A histidine, the only one in this site on a DUF371 domain-containing protein, sits in a loop among small polar residues. Nearby are a second loop with a nonpolar stretch and a region rich in arginine. The binder is a nanobody. Every structure and effect described here is a prediction, and none rests on a binding measurement.

Target sequence: MTLEEVVRAQGHENVSGEHASTLEVTSDDFLTPAGDCILAIEADRVPADFDEEFVKACQDANATITATIEADDQNVTVTGTGHPDLSFENDRSHVLRTSDYVDDRTVMVNADAAAGDVDRDLVDALADGSEATLTLSVEHSNE

Starting nanobody: EVQLVESGGGLVQAGGSLRLSCVASGITIRGNLMAWYRQPPGNERDWVATISDDSTNYADSVKGRFTVSRDNAKNTLYLQMNSLEPEDTATYYCWDYYSLIWGQGTLVTVSS

Computed backbone of the complex, before any changes:
Amino acid sequence: MTLEEVVRAQGHENVSGEHASTLEVTSDDFLTPAGDCILAIEADRVPADFDEEFVKACQDANATITATIEADDQNVTVTGTGHPDLSFENDRSHVLRTSDYVDDRTVMVNADAAAGDVDRDLVDALADGSEATLTLSVEHSNE
Amino acid sequence: EVQLVESGGGLVQAGGSLRLSCVASGITIRGNLMAWYRQPPGNERDWVATISDDSTNYADSVKGRFTVSRDNAKNTLYLQMNSLEPEDTATYYCWDYYSLIWGQGTLVTVSS
């Protein structure tokens, strides 16, 4: 059983997609050059908005979590795992991490890609300010 | 509350080196997006360097000369500045991207 949450956001001229270990979509209305992991801003939903069943499914180290980011005709799919300590209490940002580190922004660990691995065509679309969609899905263990 | 305290600034001759420190409290710098900015006299704050996890990035004007690093056990961010030029004269600030908190800054003056 797969559960999903959809987040709508947009790119920004400062999207660089250069960070080697994380990828982020944020509800911030700004992006500076310092934010080299951030691919999209002005997210309309944050981790704290997600449904309780989705959250519980993600709180399992054996869960598979998939993030798909789409803009224009481009997309990327990042796959990682859940973790019991994923809180989904953050009211600002969604962070995918290639490591197993968890803080309250983290929505995926052991990700198979970071911002720096994203195809430059998608990065360019986001740097042009294109509308973006983040879809998070999780394989539910008690179907 | 979040606090960032910079130190290590001073007067240095061109070609010299300095290491700046930023001690953080109220946040854990591991996992946070931390940055150094600088404000030259009479100018706006300019981005200098970013570190999050083990990934770093630099403004072109400092690449190869400056190195950002951190010590998670001491909750401290560092900026090693080598081959300093008079154009590096500025007040240097550390910044936490997520809390939007700035330190009070530390002045670096590079004399020719």
């Amino acid at each position: 059983m797969t559960l999903e949450e959809v987040v709508r956001a947009q790119g920004h001229e400062n999207v660089s997609g250069e960070h080697a270990s994380t990828l982020e979509v944020t509800s911030d209305d700004f992006l500076t050059p310092a934010g080299d992991c951030i691919l999209a801003i002005e997210a309309d939903r944050v981790p704290a908005d997600f449904d309780e069943e989705f959250v519980k499914a993600c709180q399992d180290a054996n869960a598979t979590i998939t993030a798909t980011i789409e803009a224009d005709d481009q997309n990327v799919t990042v796959t990682g795992t859940g973790h019991p300590d994923l809180s989904f209490e953050n009211d600002r940002s969604h962070v995918l991490r290639t490591s197993d580190y968890v803080d309250d922004r983290t929505v995926m660990v052991n990700a198979d890609a970071a911002a720096g691995d994203v195809d430059r065509d998608l990065v360019d679309a986001l740097a042009d300010g294109s509308e973006a969609t983040l879809t998070l899905s999780v394989e539910h263990s008690n179907e | 509350e979040v606090q960032l305290v910079e130190s290590g600034g001073g007067l240095v001759q061109a070609g010299g080196s300095l290491r700046l420190s930023c001690v953080a409290s109220g946040i854990t710098i591991r996992g946070n997006l931390m940055a150094w900015y600088r404000q030259p006299p009479g100018n706006e704050r300019d981005w200098v360097a970013t570190i999050s996890d083990d990934s770093t990035n630099y403004a072109d004007s400092v690449k190869g000369r400056f190195t950002v690093s951190r010590d998670n056990a001491k909750n401290t961010l560092y900026l090693q500045m080598n081959s300093l030029e008079p154009e590096d004269t500025a007040t240097y600030y550390c910044w936490d991207y997520y809390s939007l908190i700035w330190g009070q800054g530390t002045l670096v003056t590079v004399s020719s």

Numbering runs sequentially along each chain, without an antibody scheme. Substitutions are always in the binder, and each design is compared with its parent, the best design up to that point.

## Design 1: N32T and Y98S

In CDR1, N32 hydrogen-bonds to target R105. In CDR3, Y98 hydrogen-bonds to target E24, lies against R92 and R105, and bonds to R92 through its backbone. Can smaller hydroxyl-bearing residues do these jobs?

Prediction: The pair is very harmful, and no reliable binding pose emerges. Serine probably cannot cover the arginines as a ring does, though N32T may contribute.

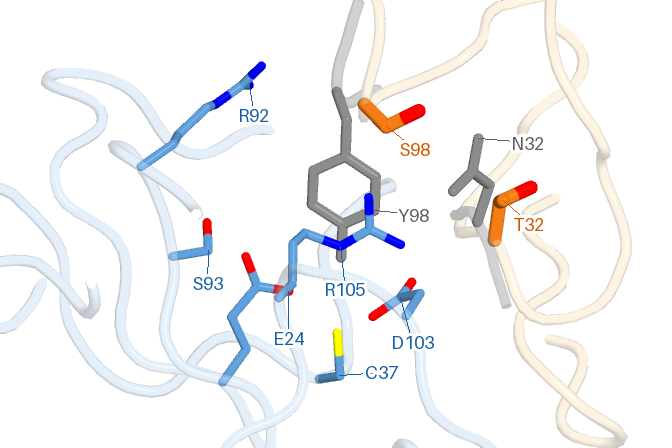
Y98S and N32T overlaid on the parent's pose near target E24, R92 and R105, with old side chains gray, new ones orange and the target blue. These views use one predicted model apiece and draw its polar contacts as dashes; the discussion ignores those that don't recur across predictions.

## Design 2: T28S and Y97I

T28 in CDR1 has no lasting target contact. Y97 in CDR3 rests on target F30, A34, G35 and I38, and hydrogen-bonds to R92 and the T32 backbone. What do serine and isoleucine offer?

Prediction: This design is far inferior by the score, with an uncertain pose. Y97I is the likelier cause, since it removes both ring and hydroxyl from a well-connected position.

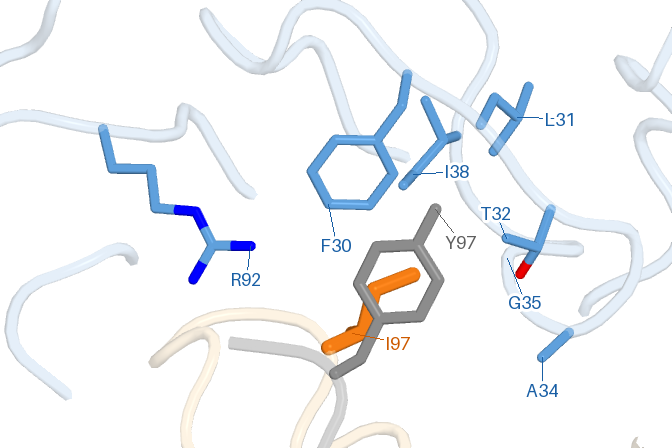
Y97I beside target F30, T32, A34 and I38.

## Design 3: N32A and Y98E

N32 and Y98 both touch target R105, and Y98 also reaches E24 and R92. Does an acid suit these arginines, with alanine at 32?

Prediction: The substitutions are strongly harmful, leaving no dependable pose. Glutamate offers complementary charge, but lacks a flat face and might repel target E24.

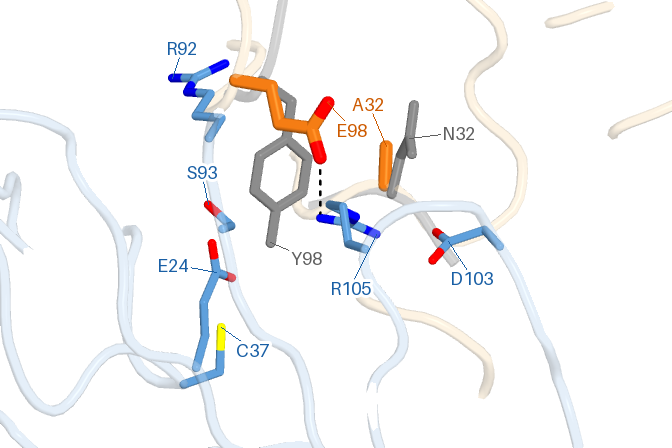
Y98E and N32A near target E24, R92 and R105.

## Design 4: T50L and Y97D

T50 in CDR2 touches target A34 and hydrogen-bonds to its backbone, while Y97 covers the same loop. How do leucine and aspartate fare?

Prediction: By the score, they are far inferior, and the complex is unresolved. Leucine cannot keep threonine's hydroxyl bond, and aspartate would bring charge to a nonpolar patch. Either could be responsible.

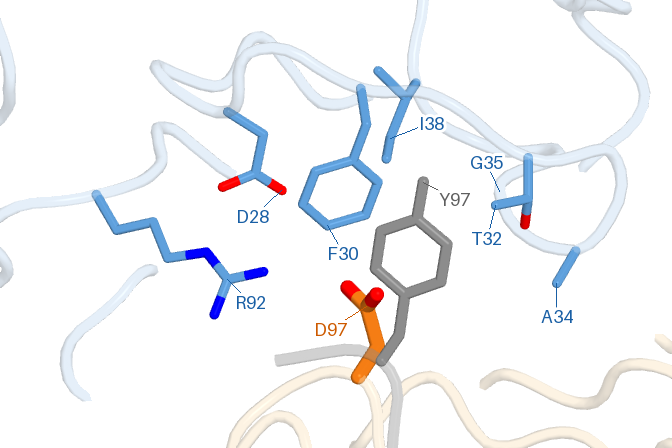
Y97D overlaid on the parent's pose near target F30, A34 and I38.

## Design 5: S55D and Y97F

S55 in CDR2 contacts target H19 and A20, bonding to the A20 backbone. Y97 bonds to the target's T32 backbone. What follows from adding a charge at 55 and removing the hydroxyl at 97?

Prediction: The combination is very harmful and yields no trustworthy pose. The tyrosine hydroxyl may matter, but aspartate beside the histidine loop could equally explain it.

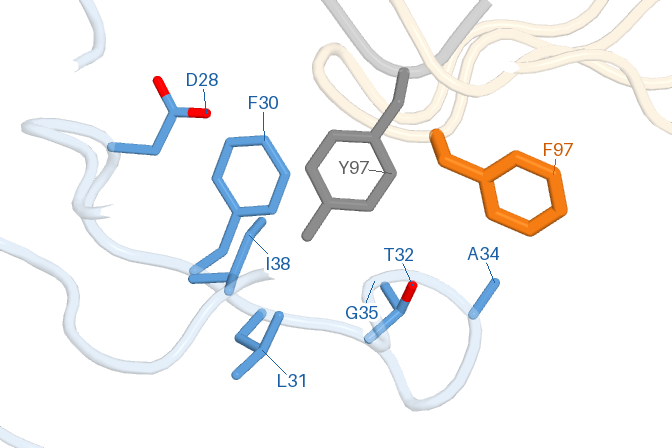
Y97F next to target F30, T32 and I38.

## Design 6: S52I and D54Q

In CDR2, S52 touches target H19 and bonds to it through the backbone, while D54 only grazes target S21. Is there room for a branched hydrocarbon and a longer, neutral amide?

Prediction: The pair is very helpful and becomes the parent. I52 lies against target H19, T22 and C37, with backbone bonds to H19 and S21. Q54 bonds to target S21 through its backbone and touches S99. Binder D53 gains a bond to target S99, and binder S55 trades its A20 bond for bonds to S21, although binder R30 loses one to target Y101. Isoleucine plausibly fills space that serine leaves empty, but the two substitutions share the credit.

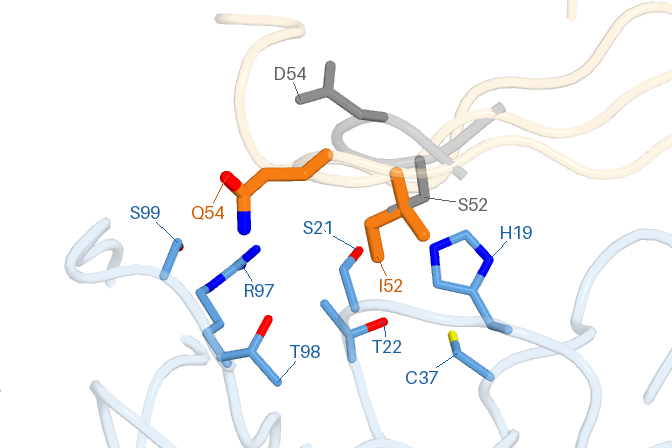
S52I and D54Q among target H19, S21, T22, C37 and S99.

## Design 7: L33P and D53G

L33 in CDR1 rests on target A34. D53 in CDR2 forms a salt bridge with target R97, bonds to S99 and touches T22. Can proline and glycine stand in?

Prediction: The result is far inferior by the score, without a credible pose. Glycine cannot make the salt bridge, and proline may distort the binder's backbone.

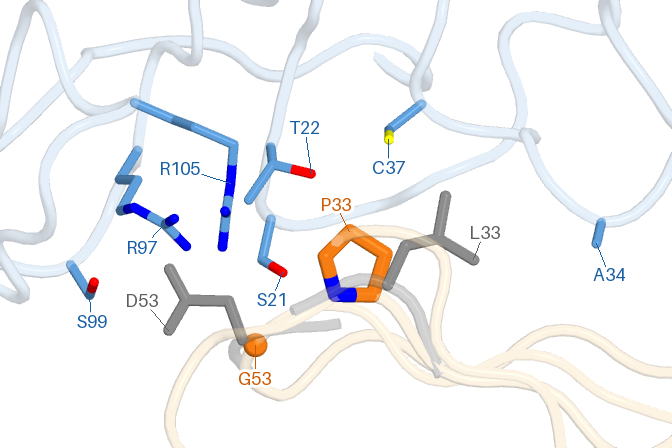
D53G and L33P overlaid on the parent's pose near target T22, A34 and R97.

## Design 8: N32K and N57D

N32 bonds to target R105, and N57 in CDR2 bonds to target E18 and D36. What happens when both amides become charged?

Prediction: The effect is very harmful, and no pose is well supported. Each new charge would face its own kind, lysine near arginine and aspartate near two acids, so repulsion is a reasonable inference.

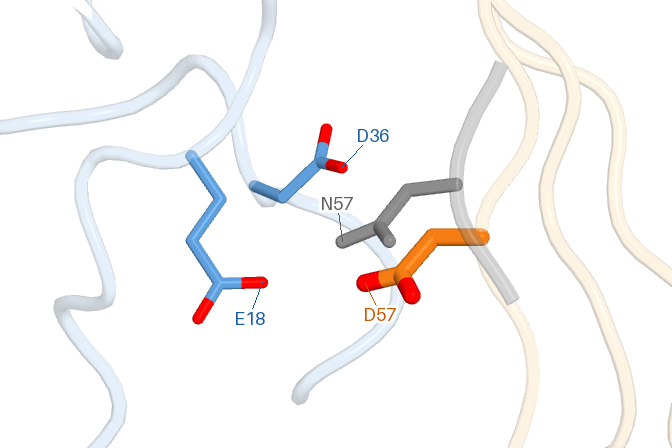
N57D beside target E18 and D36.

## Design 9: R30L and S99N

R30 in CDR1 leans on target Y101, and S99 in CDR3 just brushes target R92. Do leucine and asparagine make a difference?

Prediction: This design is superior by the score and is carried forward. L30 keeps the Y101 contact and restores the backbone bond, while N99 remains peripheral. Binder T50 and D53 gain packing against target D36 and R97 respectively, and binder Q54 exchanges its S21 bond and S99 contact for packing on S21. Leucine may suit the aromatic ring, though its effect is not isolated.

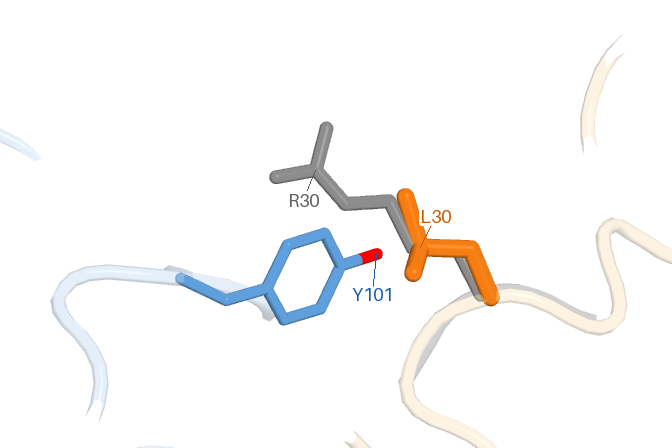
R30L beside target Y101.

## Design 10: T50N and Y98Q

T50 bonds to the target's A34 backbone and touches D36. Y98 lies against target R92 and R105, with a backbone bond to R92. Can two amides serve?

Prediction: They are strongly harmful, and the pose becomes uncertain. Hydrogen-bonding ability may be no replacement for a ring at 98, and asparagine may fit differently at 50.

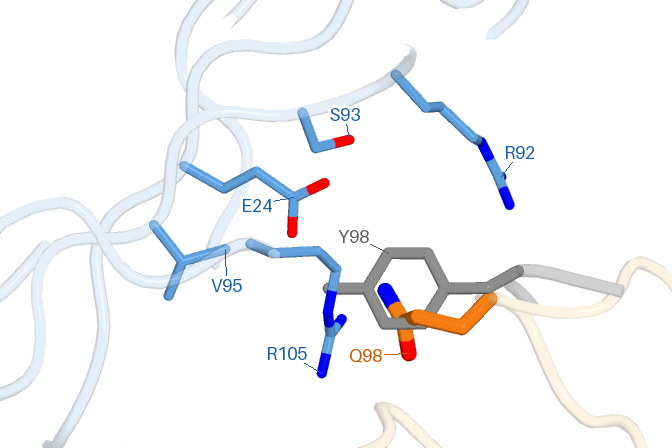
Y98Q near target E24, R92 and R105.

## Design 11: Y97L and N99S

Y97 spans target F30, T32, A34, G35 and I38 and bonds to the T32 backbone. N99 skims target R92. Is leucine enough at 97, with serine back at 99?

Prediction: The score places this design far below its parent. L97 packs only against target F30 and makes a backbone bond to R92, while binder S99 stays marginal. Since earlier parents carry that serine, the lost tyrosine contacts are the likelier cause.

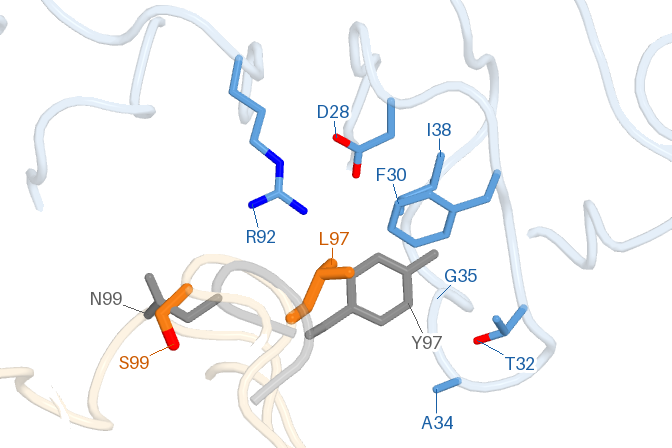
Y97L and N99S near target F30, T32, I38 and R92.

## Design 12: Q54L and W95S

Q54 touches target S21 and hydrogen-bonds to T98. W95, at the base of CDR3, rests on target T32 and A34. How does the interface take leucine and serine?

Prediction: The pair is harmful. L54 touches target S21 and S99 and makes a backbone bond to S21, but the T98 bond is gone. S95 has no lasting target contact. Losing the tryptophan's bulk or the glutamine's amide could account for the decline.

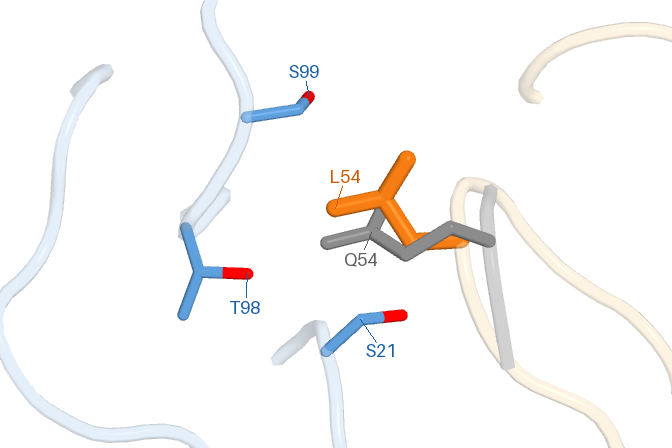
Q54L beside target S21, T98 and S99.

## Design 13: G31R and L33E

In CDR1, G31 bonds through its backbone to target R97, and L33 touches target A34. Does this loop accept long, charged side chains?

Prediction: The design is far inferior by the score and has no convincing pose. Arginine may crowd a spot suited to glycine, while glutamate replaces a nonpolar contact.

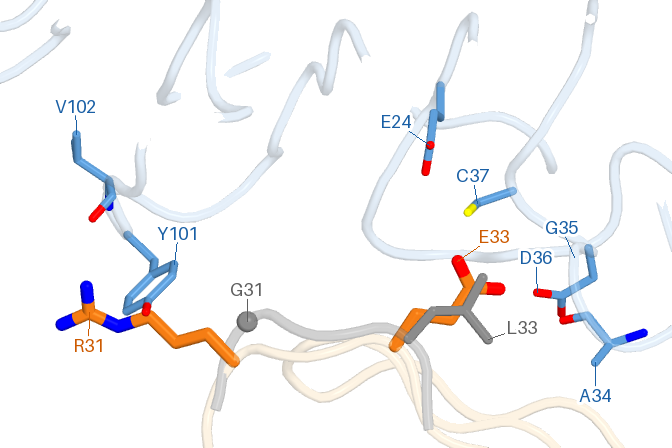
G31R and L33E overlaid on the parent's pose near target A34, D36 and Y101.

## Design 14: I52F and Q54D

I52 lies against target H19 and T22, and Q54 reaches target S21 and T98. What does a ring at 52 do alongside the original aspartate at 54?

Prediction: Together they are very harmful. F52 keeps isoleucine's contacts and adds target C37, but D54 makes no lasting contact. Binder L30 leaves target Y101, and the G31 backbone switches from target R97 to R105. The larger ring may displace CDR1, or aspartate may be too short.

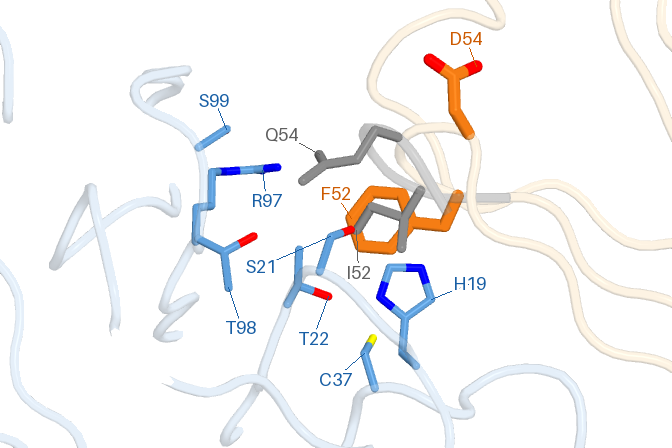
I52F and Q54D near target H19, S21, T22 and C37.

## Design 15: I52S and L100V

I52 covers target H19 and T22, while L100 in CDR3 touches target F30. Can both be smaller?

Prediction: This version is far inferior by the score. S52 bonds to target H19 but loses the packing, and V100 still touches F30. Binder CDR1 also loses bonds to target Y101, R97 and R105. This fits a role for isoleucine in seating the binder, though valine may contribute.

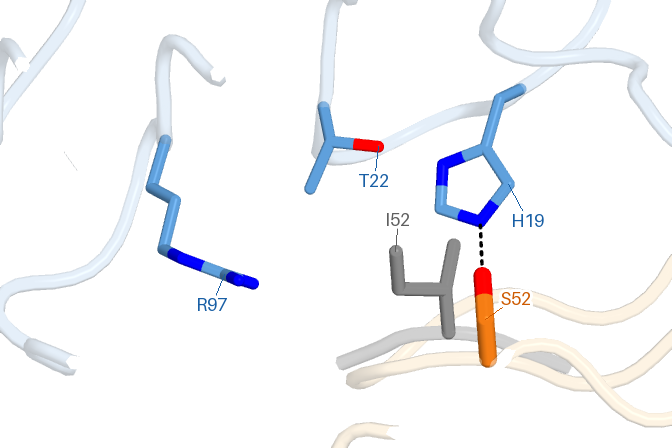
I52S near target H19, T22 and R97.

## Design 16: S55G and Y98F

S55 touches target H19, A20 and S21, with backbone bonds to H19 and S21 and a side-chain bond to S21. Y98 lies against target R92 and R105. What is the effect of removing both hydroxyls?

Prediction: The pair is helpful and becomes the parent. G55 keeps both backbone bonds, and F98 keeps the R105 contact and the backbone bond to R92. Binder I52 gains a backbone bond to target S21, while binder N32 loses its bond to target R105. Glycine may ease the fit of CDR2, but the contacts do not clearly explain the gain.

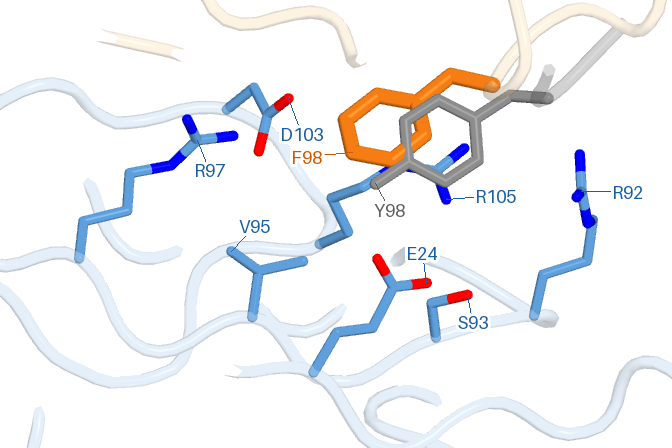
Y98F near target E24, R92 and R105.

## Design 17: G55D and F98D

G55 makes backbone bonds to target H19 and S21. F98 rests on target R105 and bonds to R92 through its backbone. How does aspartate do at both positions?

Prediction: The substitutions are very harmful, with no reliable pose. Aspartate may crowd the histidine loop at 55, and at 98 its charge may not make up for the ring.

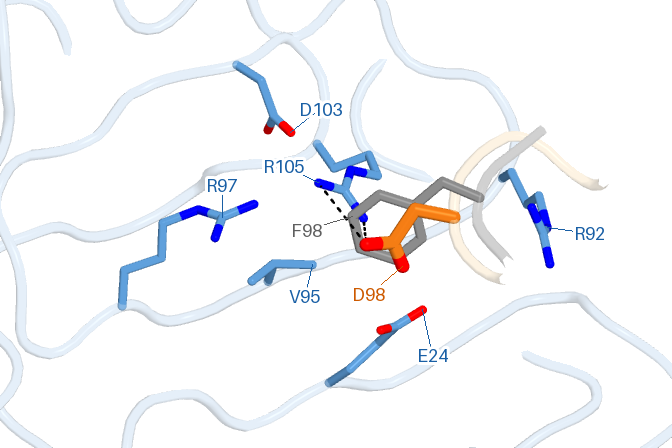
F98D near target E24, R92 and R105.

## What the target favors

The best design is design 16, which carries R30L, S52I, D54Q, S55G, Y98F and S99N. It is far superior to the start by the score, and its interface is predicted with confidence.

Final nanobody: EVQLVESGGGLVQAGGSLRLSCVASGITILGNLMAWYRQPPGNERDWVATIIDQGTNYADSVKGRFTVSRDNAKNTLYLQMNSLEPEDTATYYCWDYFNLIWGQGTLVTVSS

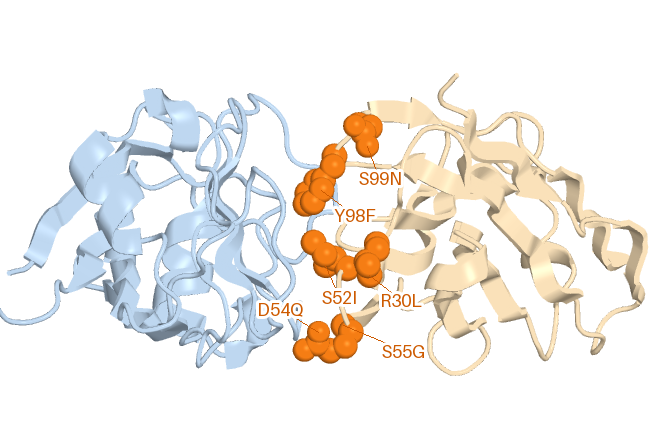
The final complex, with the target pale blue, the binder pale orange and the side chains that differ from the start as orange spheres.

Because substitutions come in pairs, individual preferences are inferences. Over the target's F30 to I38 loop, the predictions favor tyrosine at binder position 97, supported by Y37, W47, T50, W95 and L100. Against target R105 they favor an aromatic ring at 98, whose hydroxyl appears dispensable.

Along target H19 to T22, they favor isoleucine at binder 52, glutamine at 54 and a small residue, glycine or serine, at 55. Binder D53 pairs with target R97, and neutral N57 bonds to target E18 and D36. In CDR1, leucine at 30 meets target Y101, and G31 offers its backbone to target R97.

The predictions disfavor designs that replace Y97, remove the ring at 98, shrink or enlarge I52, put aspartate at 55, give up the salt bridge at 53, or bring like charges together.